# A Lecture on Binding the Copper Amine Oxidase N-terminal Domain-Containing Protein

The target is the copper amine oxidase N-terminal domain-containing protein from Paenibacillus sp. N3.4. Nobody has measured binding here: the structures and the outcomes alike are what a prediction model computes.

Target sequence: MAKAETIQLDLLTNDSLKSPEGVTLVPLRKVAEGLGYEVKWITSEFAAELNKGAEWTNVIVGKNAYFYGKLAPITLEAAPVIQNESLYVPLTFVSDILHADVRNGDSGDIHIEKLK

Starting design, a 66-residue minibinder: MSERTMRLYDRFFNGIMAADRAEMRAVLREFGFNVDAPEGTPEGDERLRAAVRAIAEEFRRELEAQ

Predicted structure:
Amino acid sequence: MAKAETIQLDLLTNDSLKSPEGVTLVPLRKVAEGLGYEVKWITSEFAAELNKGAEWTNVIVGKNAYFYGKLAPITLEAAPVIQNESLYVPLTFVSDILHADVRNGDSGDIHIEKLK
Amino acid sequence: MSERTMRLYDRFFNGIMAADRAEMRAVLREFGFNVDAPEGTPEGDERLRAAVRAIAEEFRRELEAQ
């Protein structure tokens, strides 16, 4: 069986943050664009909209409710937050909502892989 | 909020999404923040970080009040 093509994205240790509760937060723009999503900011909704082919998701700053398929939104470990001049989301957003494979590296870096 | 203020917020958050620090600083100056400390210094970074935090929190509060 031929190997499926993937997009690989690596985050350096200083790309991520820890919330006061200890949740790993990652920069939404860098992750989404690195995985091939188009990101549209919608100021009136305080939200970022992500599109890739038929995939669509929406993250609202301060609201811990993430869309997941046809079901009710999923609660993760933290709401999207603006810190350090960037919009951050919990690392589990990448695995649970964007359906990418996430692996921690030996140096605290983060390796992300998603089917094209 | 005024139409002008909403356009400033729009420019600011689009600056954040585009990682456009010059645009972020330009809008912050229009909001009255002092963000002229040298970039890449601890003081300059903290001023920018604090201003971003303040503006994002203020905008969130204004949206919730609508």
């Amino acid at each position: 069986m031929a190997k499926a093509e993937t997009i690989q994205l690596d985050l350096l240790t200083n790309d991520s943050l820890k919330s006061p509760e200890g949740v790993t937060l990652v920069p939404l723009r860098k992750v989404a664009e690195g995985l091939g999503y188009e990101v549209k900011w919608i100021t009136s909704e305080f939200a970022a909209e992500l599109n890739k082919g038929a995939e669509w998701t929406n993250v609202i700053v301060g609201k811990n409710a993430y869309f997941y398929g046809k079901l009710a939104p999923i609660t993760l470990e933290a709401a999207p937050v603006i810190q350090n001049e960037s919009l951050y989301v919990p690392l589990t957003f990448v695995s649970d909502i964007l359906h990418a494979d996430v692996r921690n590296g030996d140096s605290g870096d983060i390796h992300i892989e998603k089917l094209k | 909020m005024s139409e002008r203020t909403m356009r400033l917020y729009d420019r600011f958050f689009n600056g954040i999404m585009a990682a456009d620090r010059a645009e972020m600083r330009a809008v912050l100056r229009e909001f009255g923040f002092n963000v002229d400390a040298p970039e890449g210094t601890p003081e300059g970074d903290e001023r920018l970080r604090a201003a971003v935090r303040a503006i994002a929190e203020e905008f969130r509060r204004e949206l919730e009040a609508q």

## Helices 1 and 3 against Trp41, Thr43 and Phe46

Q: The starting design is our first working design, and Step 1 makes two changes to it, M17I and F59L. Binder Met17, on helix 1, lies against the target's Trp41 and Leu87, and its backbone hydrogen-bonds to the target's Arg29. Binder Phe59, on helix 3, rests on the target's Thr43 and Phe46. What happens when both become smaller aliphatic residues?

A: Together the changes are predicted to be helpful, and both are carried forward. Ile17 keeps the backbone hydrogen bond and the contact with Trp41, but trades Leu87 for Val39. Leu59 still covers Thr43 and Phe46. Nearby, the binder's Met6 and Tyr9 now reach Thr43, and its Leu63 reaches Ser44. A likely reason is that compact greasy side chains suit this largely nonpolar surface, though the pair was tried together and neither change can claim the credit.

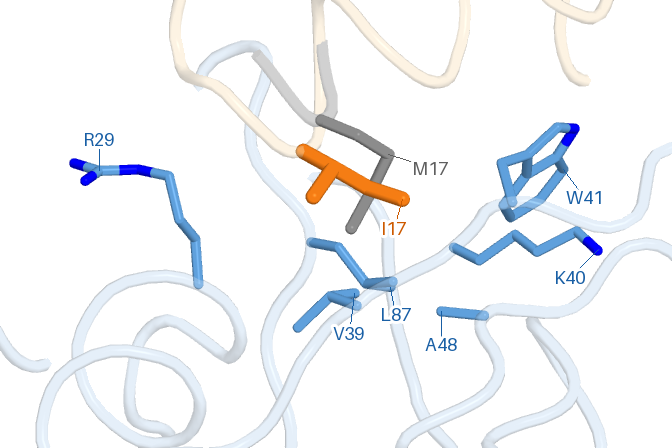
M17I, with the old side chain in gray, the new one in orange and the target's Arg29, Val39, Lys40, Trp41, Ala48 and Leu87 in blue. Each close-up shows one of several predicted models, with close polar atoms joined by dashes; some don't hold up in repeat predictions, and the text doesn't count them.

Q: Step 2 tries a single change, L63Y. Binder Leu63 sits near the end of helix 3, against the target's Ser44 and Phe46. Could an aromatic ring with a hydroxyl group do more beside Phe46?

A: Predicted binding is greatly reduced, so Leu63 stays in the working design. The model cannot place Tyr63 reliably, which leaves no trustworthy new contacts to read. Tyrosine is bulkier and more polar than leucine, and one or both of those traits may be unwelcome here.

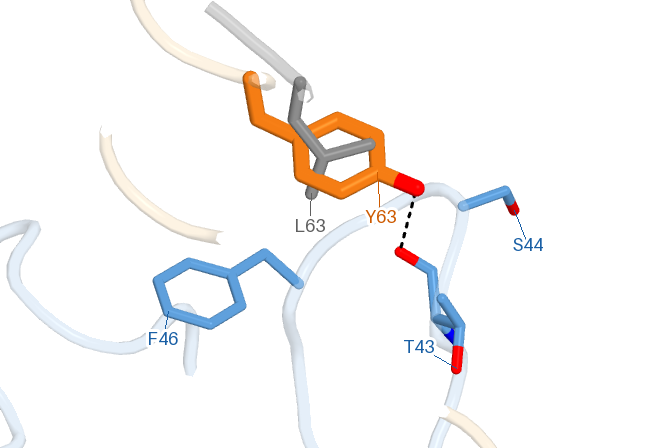
L63Y, shown with the target's Thr43, Ser44 and Phe46.

Q: Step 3 pairs N14Q with L59W. Binder Asn14, on helix 1, only grazes the target's Trp41, while Leu59 covers the target's Thr43 and Phe46. Does a longer amide at one position and a large aromatic at the other strengthen the hold?

A: Predicted affinity falls, and neither change is kept. Yet the contacts look richer in places: Gln14 now lies against Trp41, and Trp59 gains a hydrogen bond to the backbone of Thr43 while still touching Thr43 and Phe46. Around them, the binder's Asp10 picks up packing on Thr43, Met6 and Tyr9 lose theirs, and Ile17 exchanges Val39 for Leu87. Perhaps the bulk of tryptophan disturbs its neighbours, but the two changes cannot be separated.

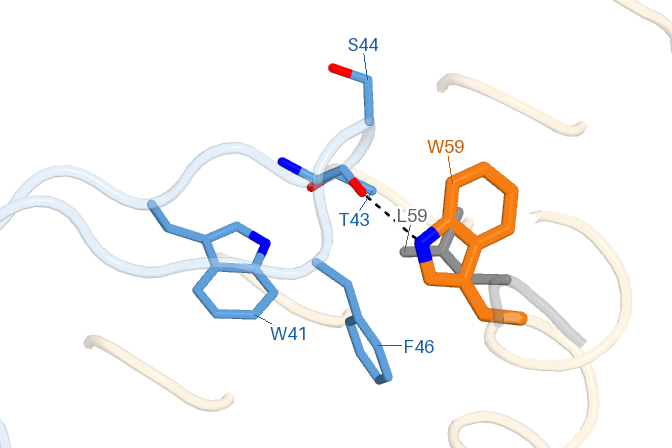
L59W, shown with the target's Trp41, Thr43, Ser44 and Phe46.

## From the Glu85 loop to Phe46 and back

Q: Step 4 makes one change, M24Q. Binder Met24, on helix 2, rests against the target's Glu85, a charged residue in a loop. Is a polar side chain of similar length a better partner?

A: This change is predicted to be helpful, and Gln24 joins the working design. Its side chain now hydrogen-bonds to the backbone of Glu85. The likely reason is polarity: glutamine can form a hydrogen bond where methionine offers only a nonpolar surface.

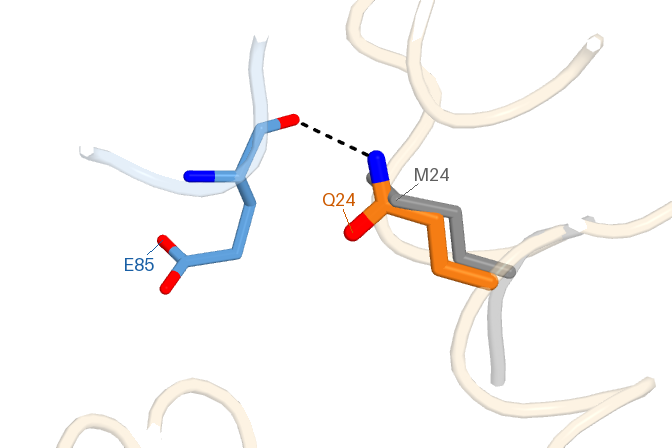
M24Q, shown with the target's Glu85.

Q: Step 5 returns to the end of helix 3 with L63F. Leu63 still touches the target's Ser44 and Phe46. If the ring comes without tyrosine's hydroxyl, does it fit?

A: Once more the predicted loss is large, and Leu63 stays. Phe63 is placed this time, against the target's Glu45 and Phe46, but contact with Ser44 is gone. The binder's Arg21 also gains contacts with Glu85, including a hydrogen bond to its backbone, and these do not rescue the result. Since phenylalanine lacks the hydroxyl, polarity alone cannot explain the trouble at this position; the size or shape of an aromatic ring is a more likely cause.

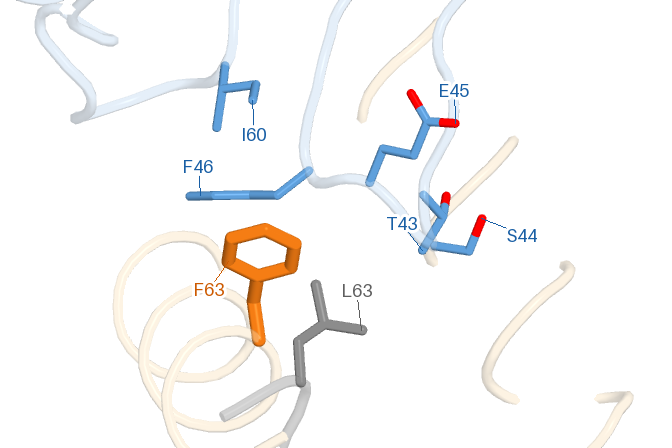
L63F, shown with the target's Thr43, Ser44, Glu45, Phe46 and Ile60.

Q: Step 6 combines I16L and E62Q. Binder Ile16, on helix 1, lies against the target's Ile82, Glu85 and Ser86. Binder Glu62, on helix 3, has no steady contact with the target. How much can a swap between two aliphatic isomers matter, with a charge removed elsewhere?

A: A great deal, it seems: the pair is predicted to be strongly harmful, and both changes are dropped. Leu16 keeps Glu85 and Ser86 but gives up Ile82 for Leu87, and Gln62 still has no steady contact. Elsewhere there are gains, with Asn14 hydrogen-bonding to the backbone of Trp41 and Arg49 meeting Glu85 through both packing and a backbone hydrogen bond. These contacts do not account for so large a drop, nor do they show which change is to blame.

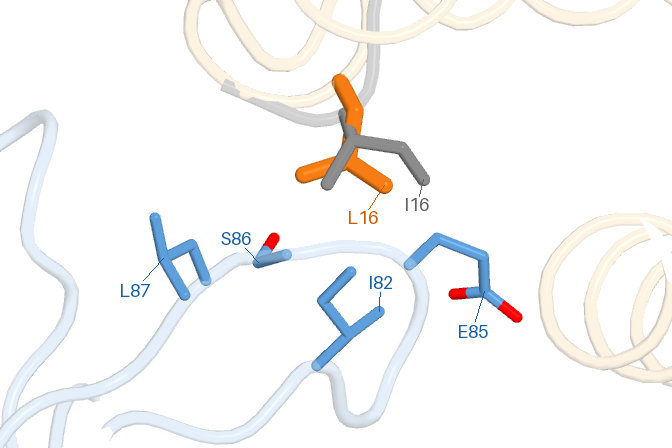
I16L, shown with the target's Ile82, Glu85, Ser86 and Leu87.

Q: Step 7 is the single change R21K. Binder Arg21, on helix 2, forms a salt bridge with the target's Glu85. Must the positive charge come from arginine?

A: Predicted binding is unchanged, and the working design keeps Arg21. Lys21 forms a salt bridge with Glu85 as well. Both side chains carry a positive charge, which is probably why one can stand in for the other.

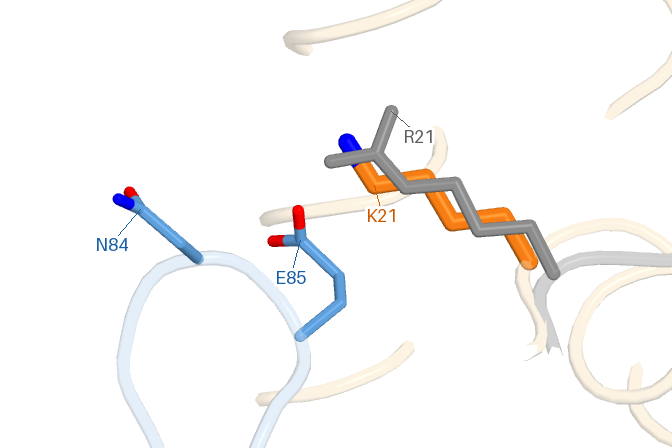
R21K, shown with the target's Asn84 and Glu85.

## Helix 3 beside Phe46, and the loop near Ser86

Q: Step 8 makes three changes at once: D10S, R60Y and L63H. On helix 1, binder Asp10 hydrogen-bonds to the target's Thr43. On helix 3, Arg60 lies against the target's Phe46, and Leu63 touches Ser44 and Phe46. Can this corner be rebuilt with different polar and aromatic groups?

A: Predicted affinity falls steeply, and all three changes are discarded. None of the new side chains is placed with any confidence, so their contacts cannot be described. Replacing nonpolar Leu63 with a polar ring may contribute, given how the other rings fared there, but the bundle does not tell us how the blame is shared.

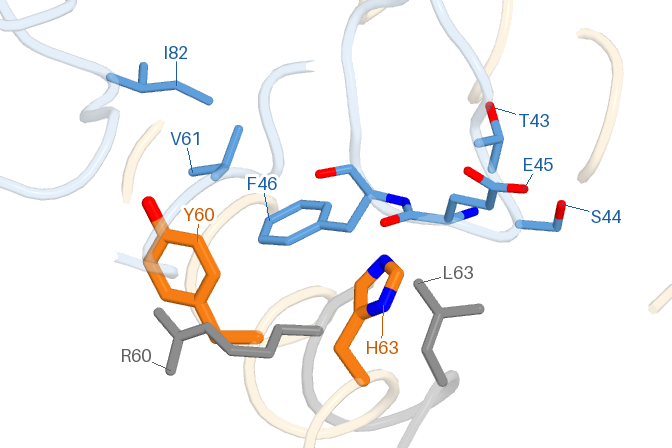
L63H and R60Y, with the variant laid onto the earlier design's pose, shown with the target's Thr43, Ser44, Glu45, Phe46, Val61 and Ile82.

Q: Step 9 changes one residue, A19E. Binder Ala19 sits in the loop between helices 1 and 2, just brushing the target's Arg29, Glu85 and Ser86. Would a longer, negatively charged side chain find something to hold, even with Glu85 close by?

A: The change is predicted to be helpful, and Glu19 is carried forward. It now rests against Ser86. The simplest inference is that a longer, polar side chain reaches the polar serine better than alanine's small methyl group can.

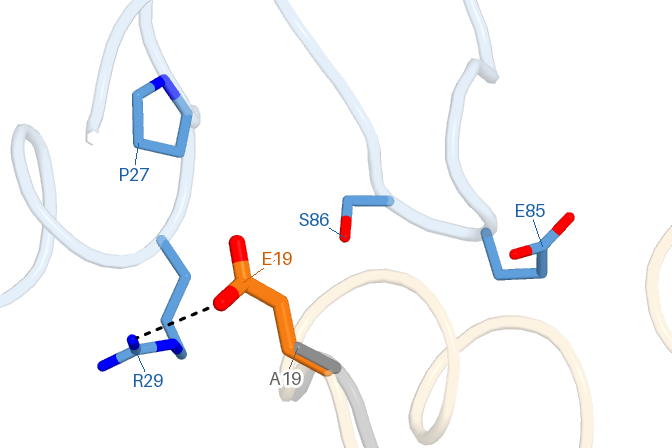
A19E, shown with the target's Pro27, Arg29, Glu85 and Ser86.

Q: Step 10 brings three changes: M6V, A56V and E58R. Binder Met6, on helix 1, lies against the target's Thr43. On helix 3, Ala56 only skims the target's Phe46, and Glu58 has no steady contact. What do a trimmed side chain, an enlarged one and a reversed charge add up to?

A: Predicted binding is improved, and all three enter the working design. Val6 makes only slight contact with Thr43, Val56 now packs against the target's Ile82, and Arg58 remains without a steady contact. The added nonpolar surface of Val56 beside Ile82 is a plausible source of the gain, but the changes came together and none is isolated.

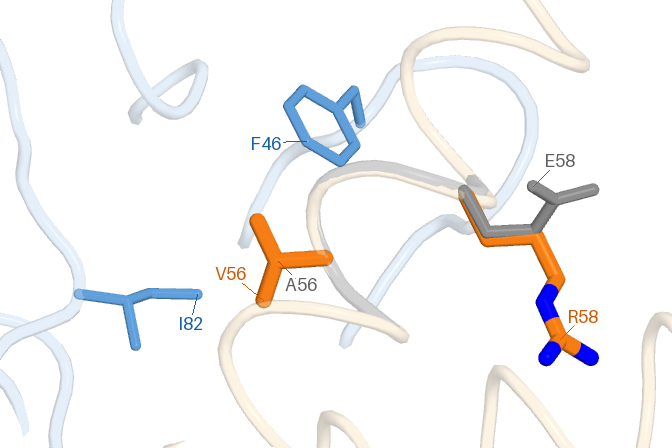
A56V and E58R, shown with the target's Phe46 and Ile82.

## Positions without steady target contact

Q: Step 11 tests T5E. Binder Thr5, near the start of helix 1, has no steady contact with the target. Does adding a negative charge there matter?

A: The change is predicted to be harmless, making no real difference, and Thr5 stays. Glu5 also lacks a steady contact, which fits the flat result.

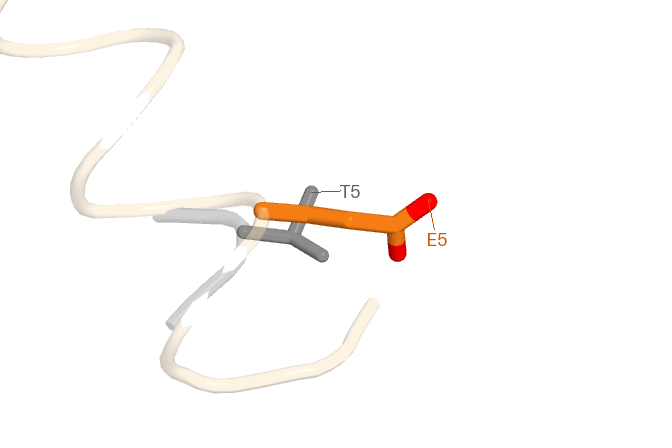
T5E, with no target residue close enough to be drawn.

Q: Step 12 repeats T5E and adds G15A on helix 1 and E46A on helix 3. None of the binder's Thr5, Gly15 or Glu46 steadily touches the target. Might the three together do what one does not?

A: Predicted affinity neither rises nor falls, and the working design stands as it was. The three new residues make no steady contact either, though Ile17 gains packing on the target's Leu87. Alanine generally favours a helix more than glycine does, but no net benefit appears here.

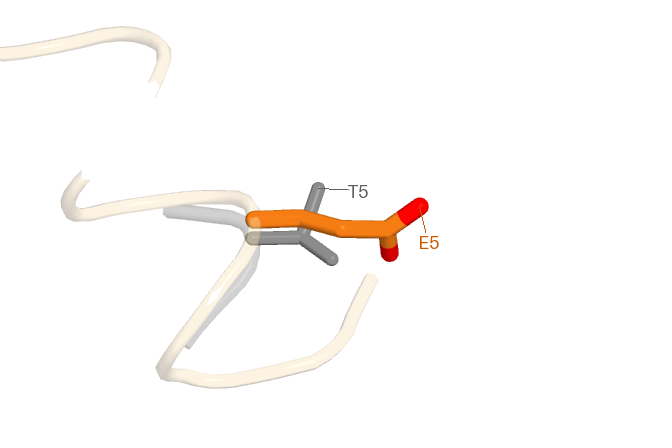
T5E, with no target residue close enough to be drawn.

Q: Step 13 is T41S. Binder Thr41 lies in a loop, away from steady target contact. What does removing one methyl group do?

A: Nothing noticeable: predicted binding is unchanged, and Thr41 is retained. Ser41 finds no steady contact, and the swap is chemically mild, since both residues carry a hydroxyl.

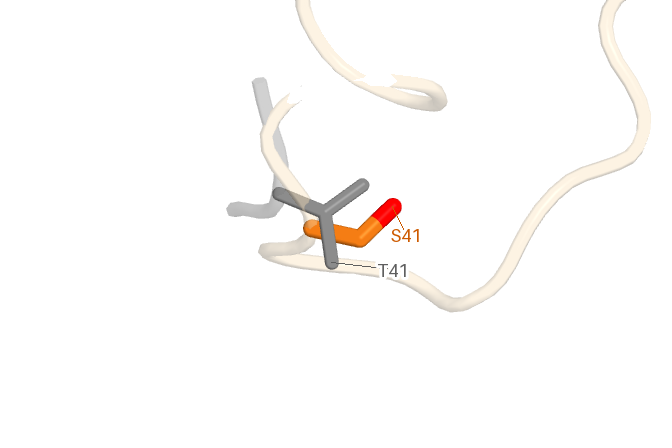
T41S, with no target residue close enough to be drawn.

Q: Step 14 is R7E. Binder Arg7, on helix 1, has no steady target contact. Does reversing its charge carry through to the interface?

A: It is predicted to be harmless, with the outcome about level, and Arg7 remains. Glu7 does not settle on the target either, so the charge probably sits too far from the interface to count for much.

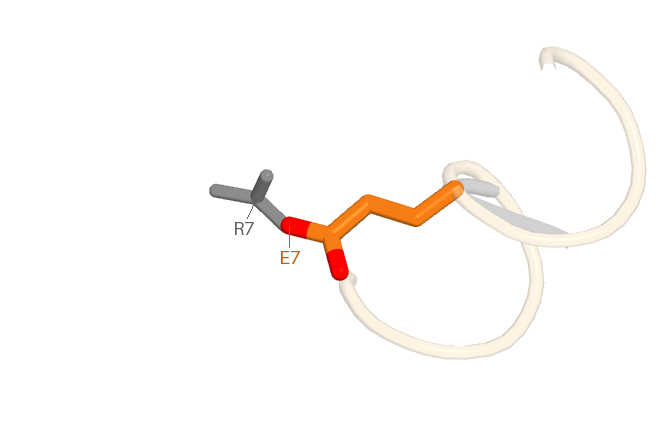
R7E, with no target residue close enough to be drawn.

Q: Step 15 is E57A. Binder Glu57, on helix 3, likewise has no steady contact. Is its charge needed?

A: Apparently not, since predicted affinity holds level; the working design nonetheless keeps Glu57. Ala57 makes no steady contact, in keeping with a position that plays little direct part in binding.

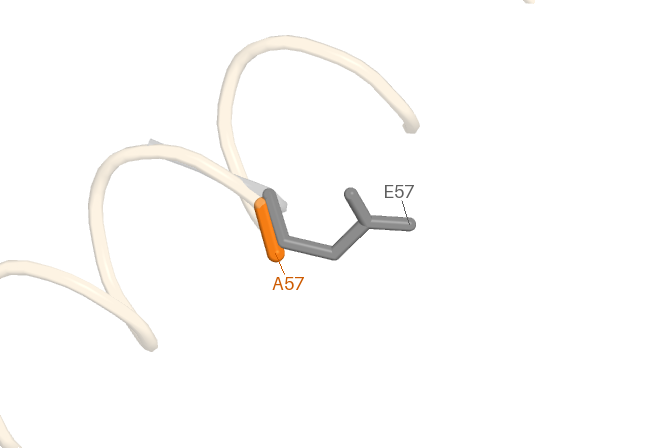
E57A, with no target residue close enough to be drawn.

## Helix 1 at Thr43

Q: Step 16 is Y9L. Binder Tyr9, on helix 1, packs against the target's Thr43. Can a smaller aliphatic side chain cover the same residue?

A: Predicted binding is greatly reduced, and Tyr9 stays. Leu9 still lies against Thr43, but the binder's Asn14 loses its hydrogen bond to the backbone of Trp41. Leucine lacks both the aromatic ring and the hydroxyl of tyrosine, and losing one or both may be what costs so much.

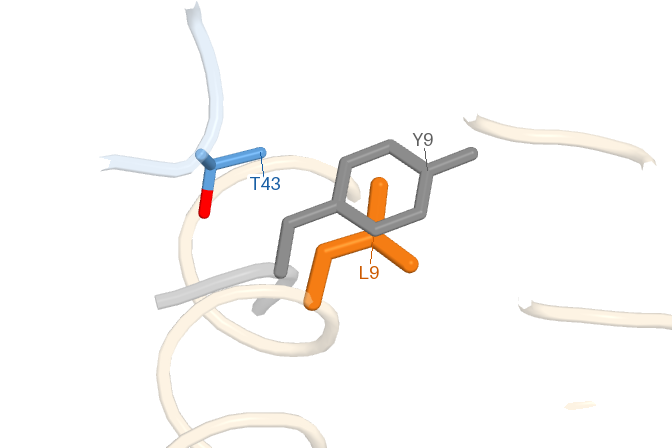
Y9L, shown with the target's Thr43.

## What this target wants from a binder

The best design overall is the working design as it stood after Step 10. It carries M6V, M17I, A19E, M24Q, A56V, E58R and F59L, and its predicted binding is far better than the start's.

Final design: MSERTVRLYDRFFNGIIAEDRAEQRAVLREFGFNVDAPEGTPEGDERLRAAVRAIVERLRRELEAQ

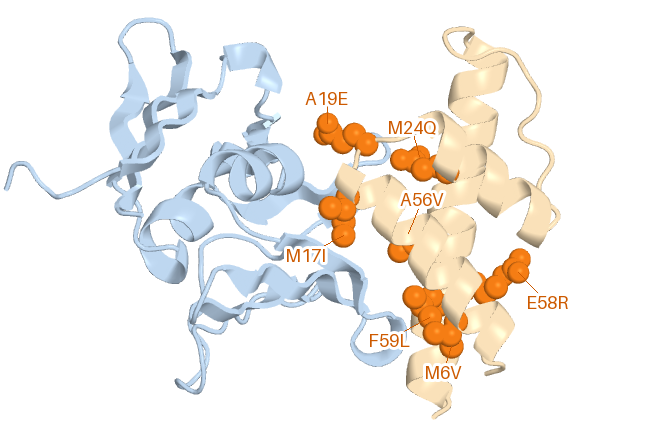
The whole final complex, with the target in pale blue, the binder in pale orange and the side chains that differ from the start as orange spheres.

The predictions favor a nonpolar core with polar contacts around it. On helix 1, Phe13 covers the target's Trp41 and Ile82, and Ile17 covers Val39 and Trp41. On helix 3, Leu59 and Leu63 meet Phe46. Leucine is the clearest preference at position 63: tyrosine and phenylalanine each bring a large predicted loss on their own, and histidine appears in a bundle that fares equally badly. At 59, leucine is favored over phenylalanine and tryptophan, but only in combined changes. Valine at 56, now against Ile82, also arrived in company.

Tyr9 is worth keeping, because leucine is predicted to be a poor substitute even though it still touches Thr43. Ile16 also looks worth keeping, with more doubt, since its leucine variant came with E62Q. Asp10 hydrogen-bonds to Thr43, but it was changed only within a bundle.

Around Glu85 and Ser86, polar side chains are favored. Gln24 hydrogen-bonds to the backbone of Glu85, and Glu19 hydrogen-bonds to Ser86 in the final model. Position 21 accepts either arginine or lysine, so a positive charge seems to suffice there.

What should be avoided? Chiefly aromatic rings at 63, and the loss of Tyr9. Contact lists also deserve caution, because several variants gain contacts and still fare worse. Positions 5, 7, 41 and 57 tolerate the changes tried, so they offer freedom for other design goals but little predicted gain in binding.